# Mutating an antibody against a kinesin light chain

The surface covered by this antibody was a mostly helical patch near the C-terminal end of a kinesin light chain sequence from Rotaria, possibly a single domain of the protein. Charged side chains lay among leucines there, with a phenylalanine closing the chain.

Target sequence: MGEYSKALEYYEKDLDIMKKALPSTHPHLAMSYNNIGAVYNDMGEYSKALEYYEKDLDIMKEALPPAHPDLASSYSCIGKVHKNMGEYSKALPLLEKALSIRLKSLPSTHPHIKSVLNAIARVKEKF

Starting antibody Fv: VH: QVQLQESGAELVRPGASVKLSCKASGYTFTDKYMNWVKQRPGQGLEWIGNIKPANDNTNYNQKFKDKATLTVDKSSNTAYIQLSSPTSEDSAVYYCTREDGEDSYWGQGTTLTVSA VL: DIQLTQSPALMSASPGEKVTMTCSASSSITPDYWYQQKPRSSPKPWIYLVFQLLSGVPARFSGSGSGTSYSLTISSMEAEDAATYYCQQRREPFITFGGGTKLELK

Co-folded model of the target and the binder:
């Protein structure tokens, strides 16, 4: 618990500095948002995790082509937060989008394909 | 080992309500949805609906919401489908099925014939 | 509702022939199963989550696809493969089946 608080303190300070120095669409802001989102997700603070992951996604959508692997990772992260919240109807489309993107460049046996298929399976078991 | 044992074939007159059963064994009955599927002779599979025995959560295909009633008896691990006001359109094989990840188990099917 | 459209509805193949059948979805989904059904028998689960052959399924079968388009392929037709094949998806609360592809031995 204390390590999460320290990590958030440093990430949020760093984010404040970068916001003043960089355009709002800069990739370093997306990385910072992703890091903060991951910490909130690990803490179980899902609403805050989603807030930061959505900001990550917004930058990635503008900066990257629609089939880019990093964009798939953003969709996967958001989908997994919804799964952790028990919001399976919201989780499934996001996880399926991540799968669709990843399949354009990765074989079906790739660890990232297996990971998102496993998440989809866990969601579908709840239906 | 998972088994779904369905009731025997039925011949009914139009309008006579009918209730088909599916007895489950080999898994925890209350934790999984039980699905019902209709197949008319020479035709495809139609999902009727499902029920989760733990909380009676029941979902219907809109086509069947006024035709079928799904219930369970947890003490006997048995799922039921009741068909109201049967017509010849209801003549079909009725399957119960349970899906759990890689595992999909189907009953042997119950043939329902609604006489003309 | 999600609609699954299988094509062709009916096809024939000679022994040794490559067979491909498709399942098209009205929106992006991940199919749960392909089923094989022979006359007078219950459907049998055949392929899980697009790619995974289930226990007892011959290696000549494969699944592929993403988004709205999925396929079942038999690399070399055998007589025992003559059956009707259904794709299925689940998106809470509904399950949808495709209309089926009947595969006959030529």
């Amino acid at each position: 618990m204390g390590e999460y608080s320290k990590a958030l303190e440093y990430y949020e300070k760093d984010l404040d500095i970068m916001k003043k120095a960089l355009p709002s669409t800069h990739p370093h802001l997306a990385m910072s948002y992703n890091n903060i989102g991951a910490v909130y997700n690990d803490m179980g603070e899902y609403s805050k995790a989603l807030e930061y992951y959505e900001k990550d996604l917004d930058i990635m959508k503008e900066a990257l082509p629609p089939a880019h692997p990093d964009l798939a990772s953003s969709y996967s992260c958001i989908g997994k937060v919804h799964k952790n919240m028990g919001e399976y109807s919201k989780a499934l489309p996001l996880l399926e989008k991540a799968l669709s993107i990843r399949l354009k460049s990765l074989p079906s046996t790739h660890p990232h394909i297996k990971s998102v298929l496993n998440a989809i399976a866990r969601v579908k078991e709840k239906f | 080992q998972v088994q779904l044992q369905e009731s025997g074939a039925e011949l009914v007159r139009p309008g006579a309500s009918v209730k088909l059963s599916c007895k489950a064994s080999g898994y925890t009955f209350t934790d999984k949805y039980m699905n019902w599927v209709k197949q008319r002779p020479g035709q495809g599979l139609e999902w009727i609906g499902n029920i989760k025995p733990a909380n009676d959560n029941t979902n219907y295909n809109q086509k069947f919401k006024d035709k079928a009633t799904l219930t369970v008896d947890k003490s006997s691990n048995t799922a039921y489908i009741q068909l109201s006001s049967p017509t010849s359109e209801d003549s079909a094989v009725y399957y119960c099925t349970r899906e759990d990840g890689e595992d999909s188990y189907w009953g042997q099917g119950t043939t329902l014939t609604v006489s003309a | 509702d999600i609609q699954l459209t299988q094509s062709p509805a009916l096809m024939s193949a000679s022994p040794g022939e490559k067979v491909t059948m498709t399942c098209s979805a009205s929106s992006s989904i991940t199919p749960d199963y392909w089923y094989q059904q022979k006359p007078r028998s219950s459907p049998k689960p055949w392929i899980y989550l697009v790619f995974q052959l289930l226990s007892g399924v011959p290696a000549r079968f494969s699944g592929s696809g993403s988004g709205t388009s999925y396929s079942l392929t038999i690399s070399s037709m055998e007589a025992e493969d003559a059956a009707t094949y259904y794709c299925q998806q689940r998106r809470e609360p509904f399950i949808t089946f495709g209309g089926g592809t009947k595969l006959e031995l030529k």

Antibody residues carry a VH or VL label, and unlabelled residues belong to the target. Numbering is sequential along each chain, not by an antibody scheme. However plausible they look, the structures and binding effects here were computed, not measured.

## VH Y33R, VL R91Y and VL E92T

In the starting design, VH Y33 and VL E92 rested against F127, while VL R91 touched L92 and formed a salt bridge with E96. After these mutations, predicted affinity was far lower. No reliable pose emerged. Losing the salt bridge may have hurt, but no mutation could be singled out.

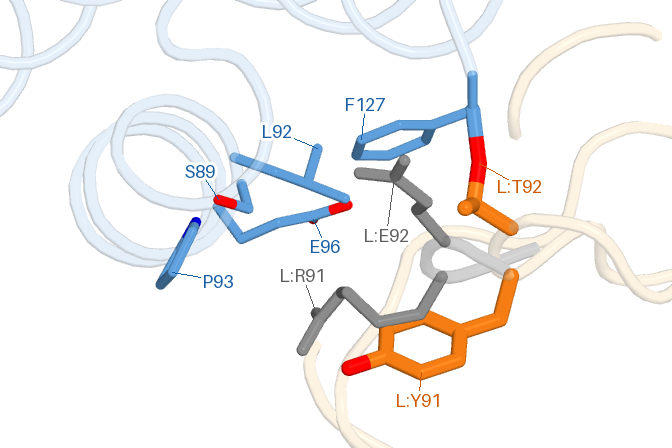
VL R91Y and VL E92T near L92, E96 and F127, with old side chains gray, new ones orange and target residues blue. In every panel, a dashed line is a polar contact in that particular model; only those that persist from model to model count as bonds in the text.

## VL T30S

VL T30, in CDR-L1, hydrogen-bonded to E96 and K124 through its backbone and to E96 through its side chain. With serine there, modelled affinity stood far below that of the starting design, which remained the current lead. The mutant could not be placed with confidence. Serine keeps the hydroxyl and loses only a methyl group, so the contacts did not explain the drop.

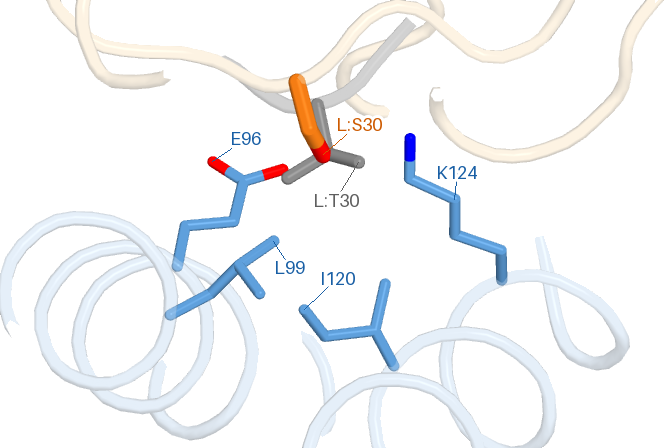
VL T30S beside E96, L99, I120 and K124.

## VH G101N and VL P31L

VH G101, in CDR-H3, only grazed E125, and VL P31 had no lasting target contact. The model suggested that the pair left affinity higher than before, and this mutant became the current lead.

VH N101 hydrogen-bonded to R122 and E125, plausibly because an amide can both accept and donate. VL L31 still made no steady contact, but nearby VL T30 gained I120, and VL L49 traded K124 for L117. Either mutation could have contributed.

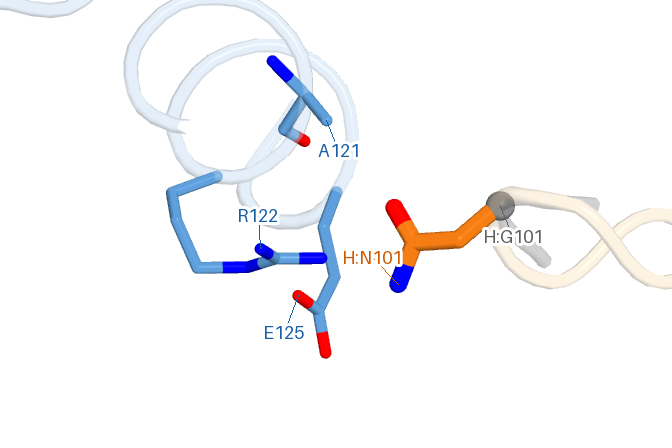
VH G101N beside A121, R122 and E125.

## VH T28N, VH D103N and VL T30S

Neither VH residue had a stable hold on the target, whereas VL T30 bonded to E96 and K124 and leaned on I120. For this mutant, computed affinity improved, and all three mutations were carried forward.

VL S30 kept the hydrogen bonds and added a side-chain bond to K124. It let go of I120, while VL L49 picked up I120 and K124. Neither new asparagine engaged the target. Since VL T30S alone had fared badly, its effect apparently depended on the other mutations, perhaps the neighbouring VL P31L.

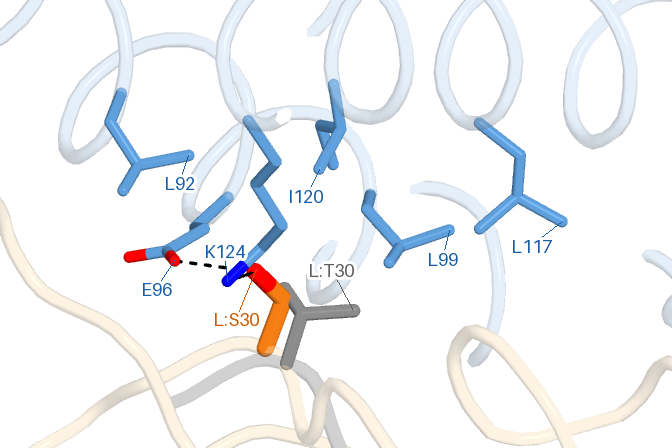
VL T30S among E96, L117, I120 and K124.

## VL S30W, VL F51M and VL R90W

VL S30 linked E96 and K124, VL F51 nestled against L103, S108 and L117, and VL R90 bonded to K124 and touched F127. After the three swaps, expected affinity was far below the current lead's. No convincing complex was found. Tryptophan may have been too bulky for the serine's polar site, though the other mutations could also have been responsible.

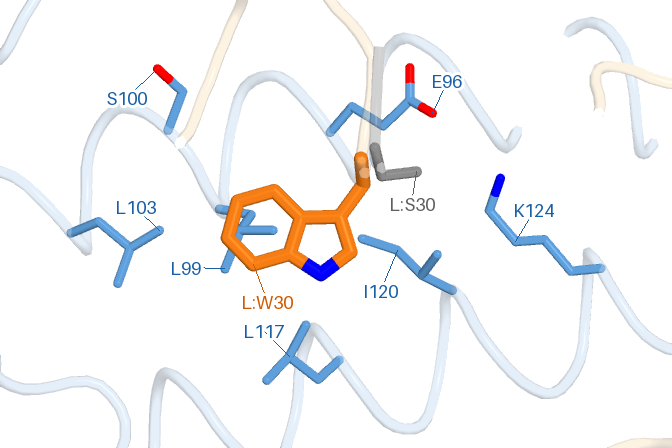
VL S30W laid onto the earlier design's pose, near E96, I120 and K124.

## VL Y48G

The framework residue VL Y48 lay against A121. With glycine in its place, predicted affinity was greatly diminished versus the current lead, and the pose became uncertain. Removing the ring probably cost both that packing and support for the adjacent CDR-L2.

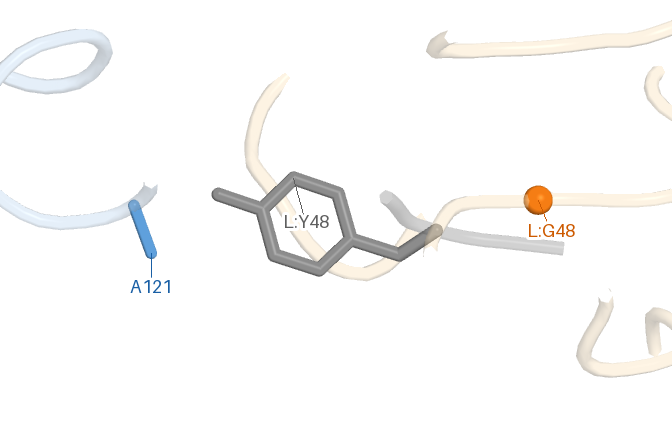
VL Y48G beside A121.

## VL D32E, VL Y48N and VL R90H

VL D32 formed a salt bridge with K124, VL Y48 touched A121, and VL R90 held K124 and met F127. The model put this mutant's affinity far lower than before and offered no dependable pose. Disturbing the partners of K124 was one likely cause, and losing the aromatic ring at VL 48 another.

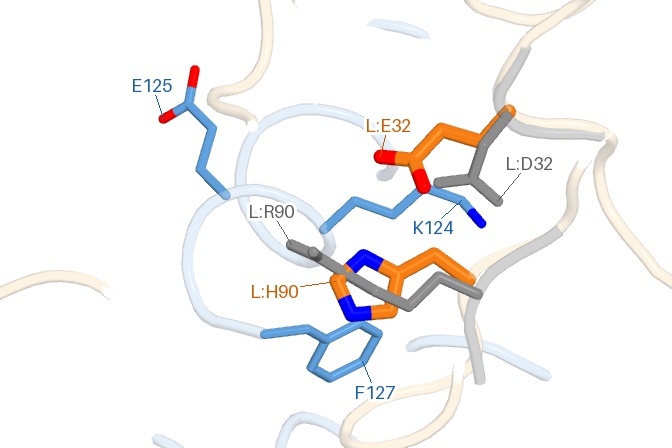
VL R90H and VL D32E laid onto the earlier design's pose, near K124, E125 and F127.

## VL S30A

The hydroxyl of VL S30 bonded to both E96 and K124. For the alanine mutant, computed affinity declined steeply, with no clear binding arrangement. Alanine lacks only that hydroxyl, which suggested that the current lead relied on it.

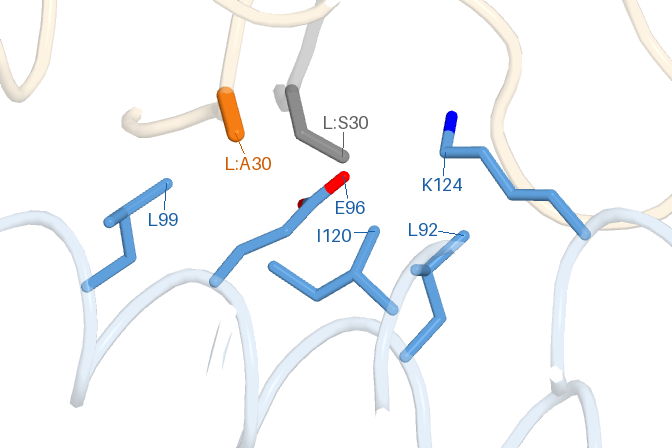
VL S30A near L92, E96, I120 and K124.

## VH Y33R, VL S30G and VL E92H

VH Y33 and VL E92 both contacted F127, and VL S30 joined E96 to K124. After these mutations, modelled affinity was much lower, and the contacts could not be resolved. Losing the hydroxyl again may have been enough, although its effect was not isolated here.

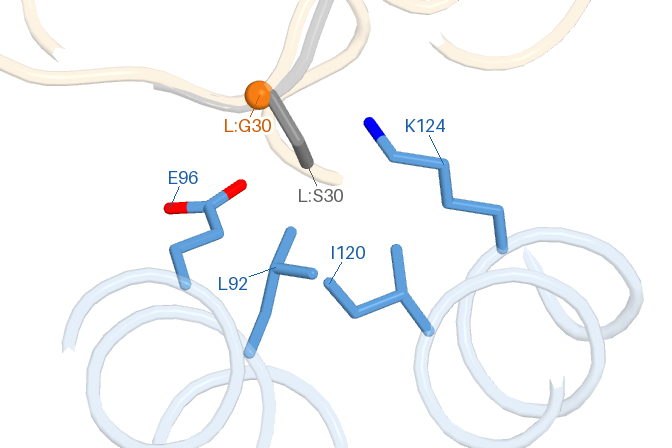
VL S30G laid onto the earlier design's pose, near L92, E96, I120 and K124.

## VL P93I

VL P93, in CDR-L3, made no consistent contact with the target. With isoleucine there, predicted affinity rose above the current lead's, and the mutation was kept. VL I93 packed against F127, so the gain probably came from a branched hydrocarbon covering the aromatic ring. Removing proline may also have relaxed the loop.

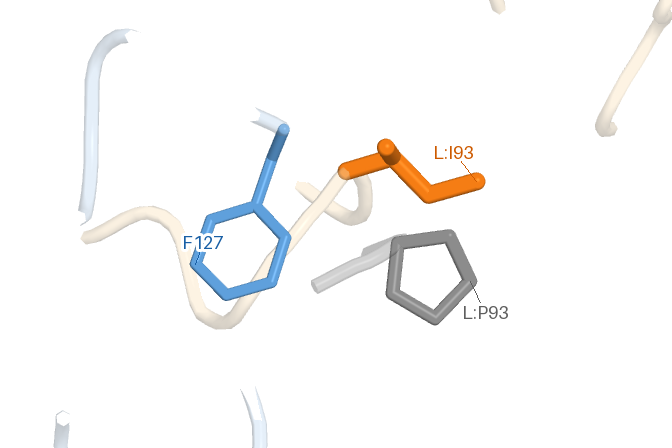
VL P93I beside F127.

## VH Y33N, VL D32E and VL Y48F

In the new lead, VH Y33 merely brushed F127 and VL Y48 skimmed A121, while VL D32 kept its salt bridge to K124. The model suggested that these mutations left affinity far lower.

VH N33 bonded to the backbone of F127, VL F48 packed against A121, and VL E92 against S89. However, VL E32 touched K124 without a salt bridge, and VH E102 lost its own bridge to R122, along with a repulsive approach to E125. The lost charge pairs likely outweighed the gains, with glutamate perhaps too long at VL 32.

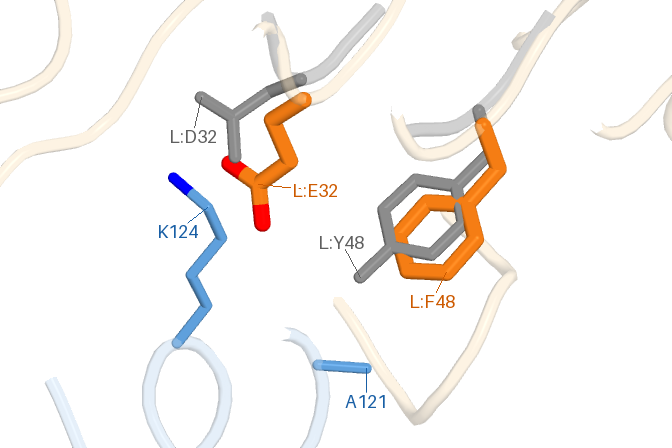
VL D32E and VL Y48F beside A121 and K124.

## VH Y33W and VL Y48H

Both tyrosines made only glancing contact, VH Y33 with F127 and VL Y48 with A121. For this mutant, expected affinity declined, though less severely than for the previous one.

VH W33 bonded to the backbone of F127, VH K32 formed a salt bridge with E125, and VH N101 settled against A121 and E125. But VL H48 had no steady contact, VL L49 lost I120, and VH E102 parted from R122 and E125. Those changes may have tipped the balance, but the contacts gave no clear answer.

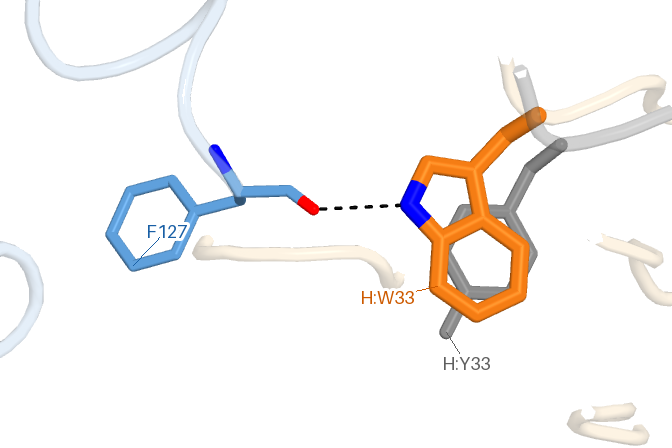
VH Y33W beside F127.

## VL S28N and VL D32S

VL S28 just reached E96, and VL D32 paired with K124. After both mutations, predicted affinity was far below the current lead's. VL N28 remained marginal, VL S32 hydrogen-bonded to K124, the pose shifted, and VH E102 lost its bridge to R122. A neutral hydroxyl was probably a poor substitute for a carboxylate beside lysine.

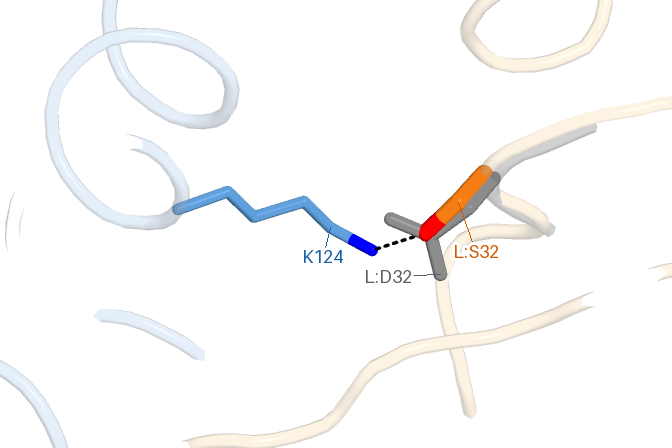
VL D32S beside K124.

## VL L49E

VL L49, in CDR-L2, sat against L117, I120, A121 and K124. With glutamate there, computed affinity was sharply diminished versus the current lead, and no trustworthy pose remained. Burying a charge on this largely nonpolar helix face was the likely problem.

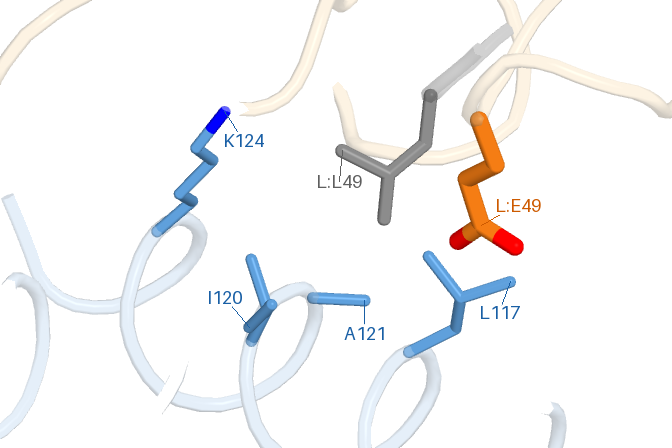
VL L49E among L117, I120, A121 and K124.

## VL S30E and VL E92D

VL S30 bonded to E96 and K124, while VL E92 bonded to S89 and touched F127. The model suggested that the pair left affinity far lower than before, without settling on a pose. Glutamate at VL 30 could have repelled E96, and the shorter VL D92 might have fallen short of S89.

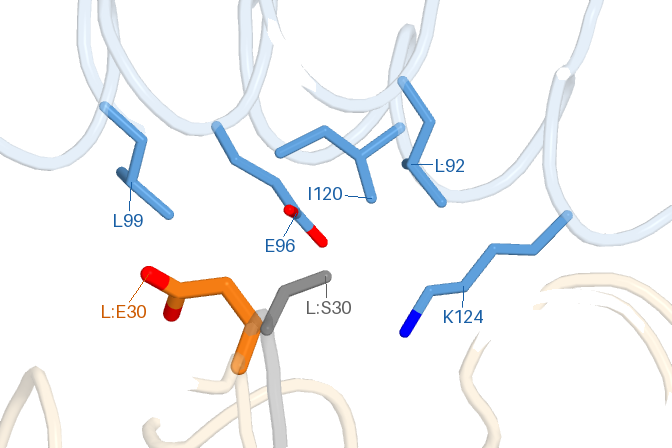
VL S30E near L92, E96, I120 and K124.

## The final design and what this surface favored

The best design was the lead established by VL P93I, which also carried VH T28N, VH G101N, VH D103N, VL T30S and VL P31L. Its predicted affinity was far better than the starting design's.

Final sequence: VH: QVQLQESGAELVRPGASVKLSCKASGYNFTDKYMNWVKQRPGQGLEWIGNIKPANDNTNYNQKFKDKATLTVDKSSNTAYIQLSSPTSEDSAVYYCTREDNENSYWGQGTTLTVSA VL: DIQLTQSPALMSASPGEKVTMTCSASSSISLDYWYQQKPRSSPKPWIYLVFQLLSGVPARFSGSGSGTSYSLTISSMEAEDAATYYCQQRREIFITFGGGTKLELK

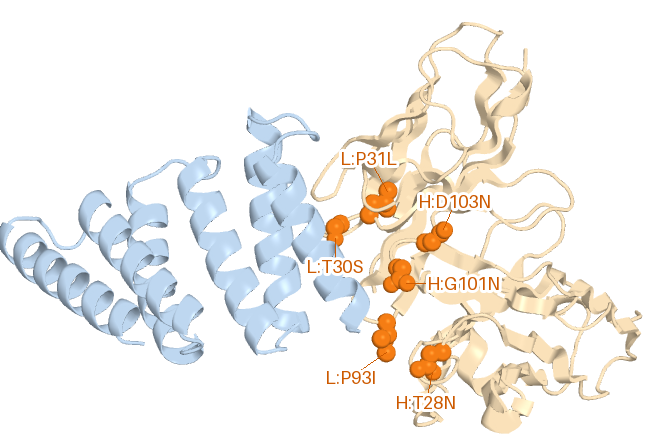
The final complex, with the target pale blue, the binder pale orange and side chains that differ from the start as orange spheres.

The predictions favored an interface carried mostly by VL, with a polar core around E96 and K124. That meant a small hydroxyl side chain at VL 30 (serine only in the later background) and aspartate at VL 32. VL R90 held K124, VL R91 paired with E96, VL E92 reached S89 and VH E102 paired with R122, although none of these was tested alone.

Around that core, the predictions favored nonpolar packing: leucine at VL 49 on the helix, isoleucine at VL 93 against F127, and the retained rings of VL Y48 and VL F51. They argued against stripping the hydroxyl from VL 30 or the ring from VL 48, putting an acid at VL 49, and trading salt bridges for scattered new contacts.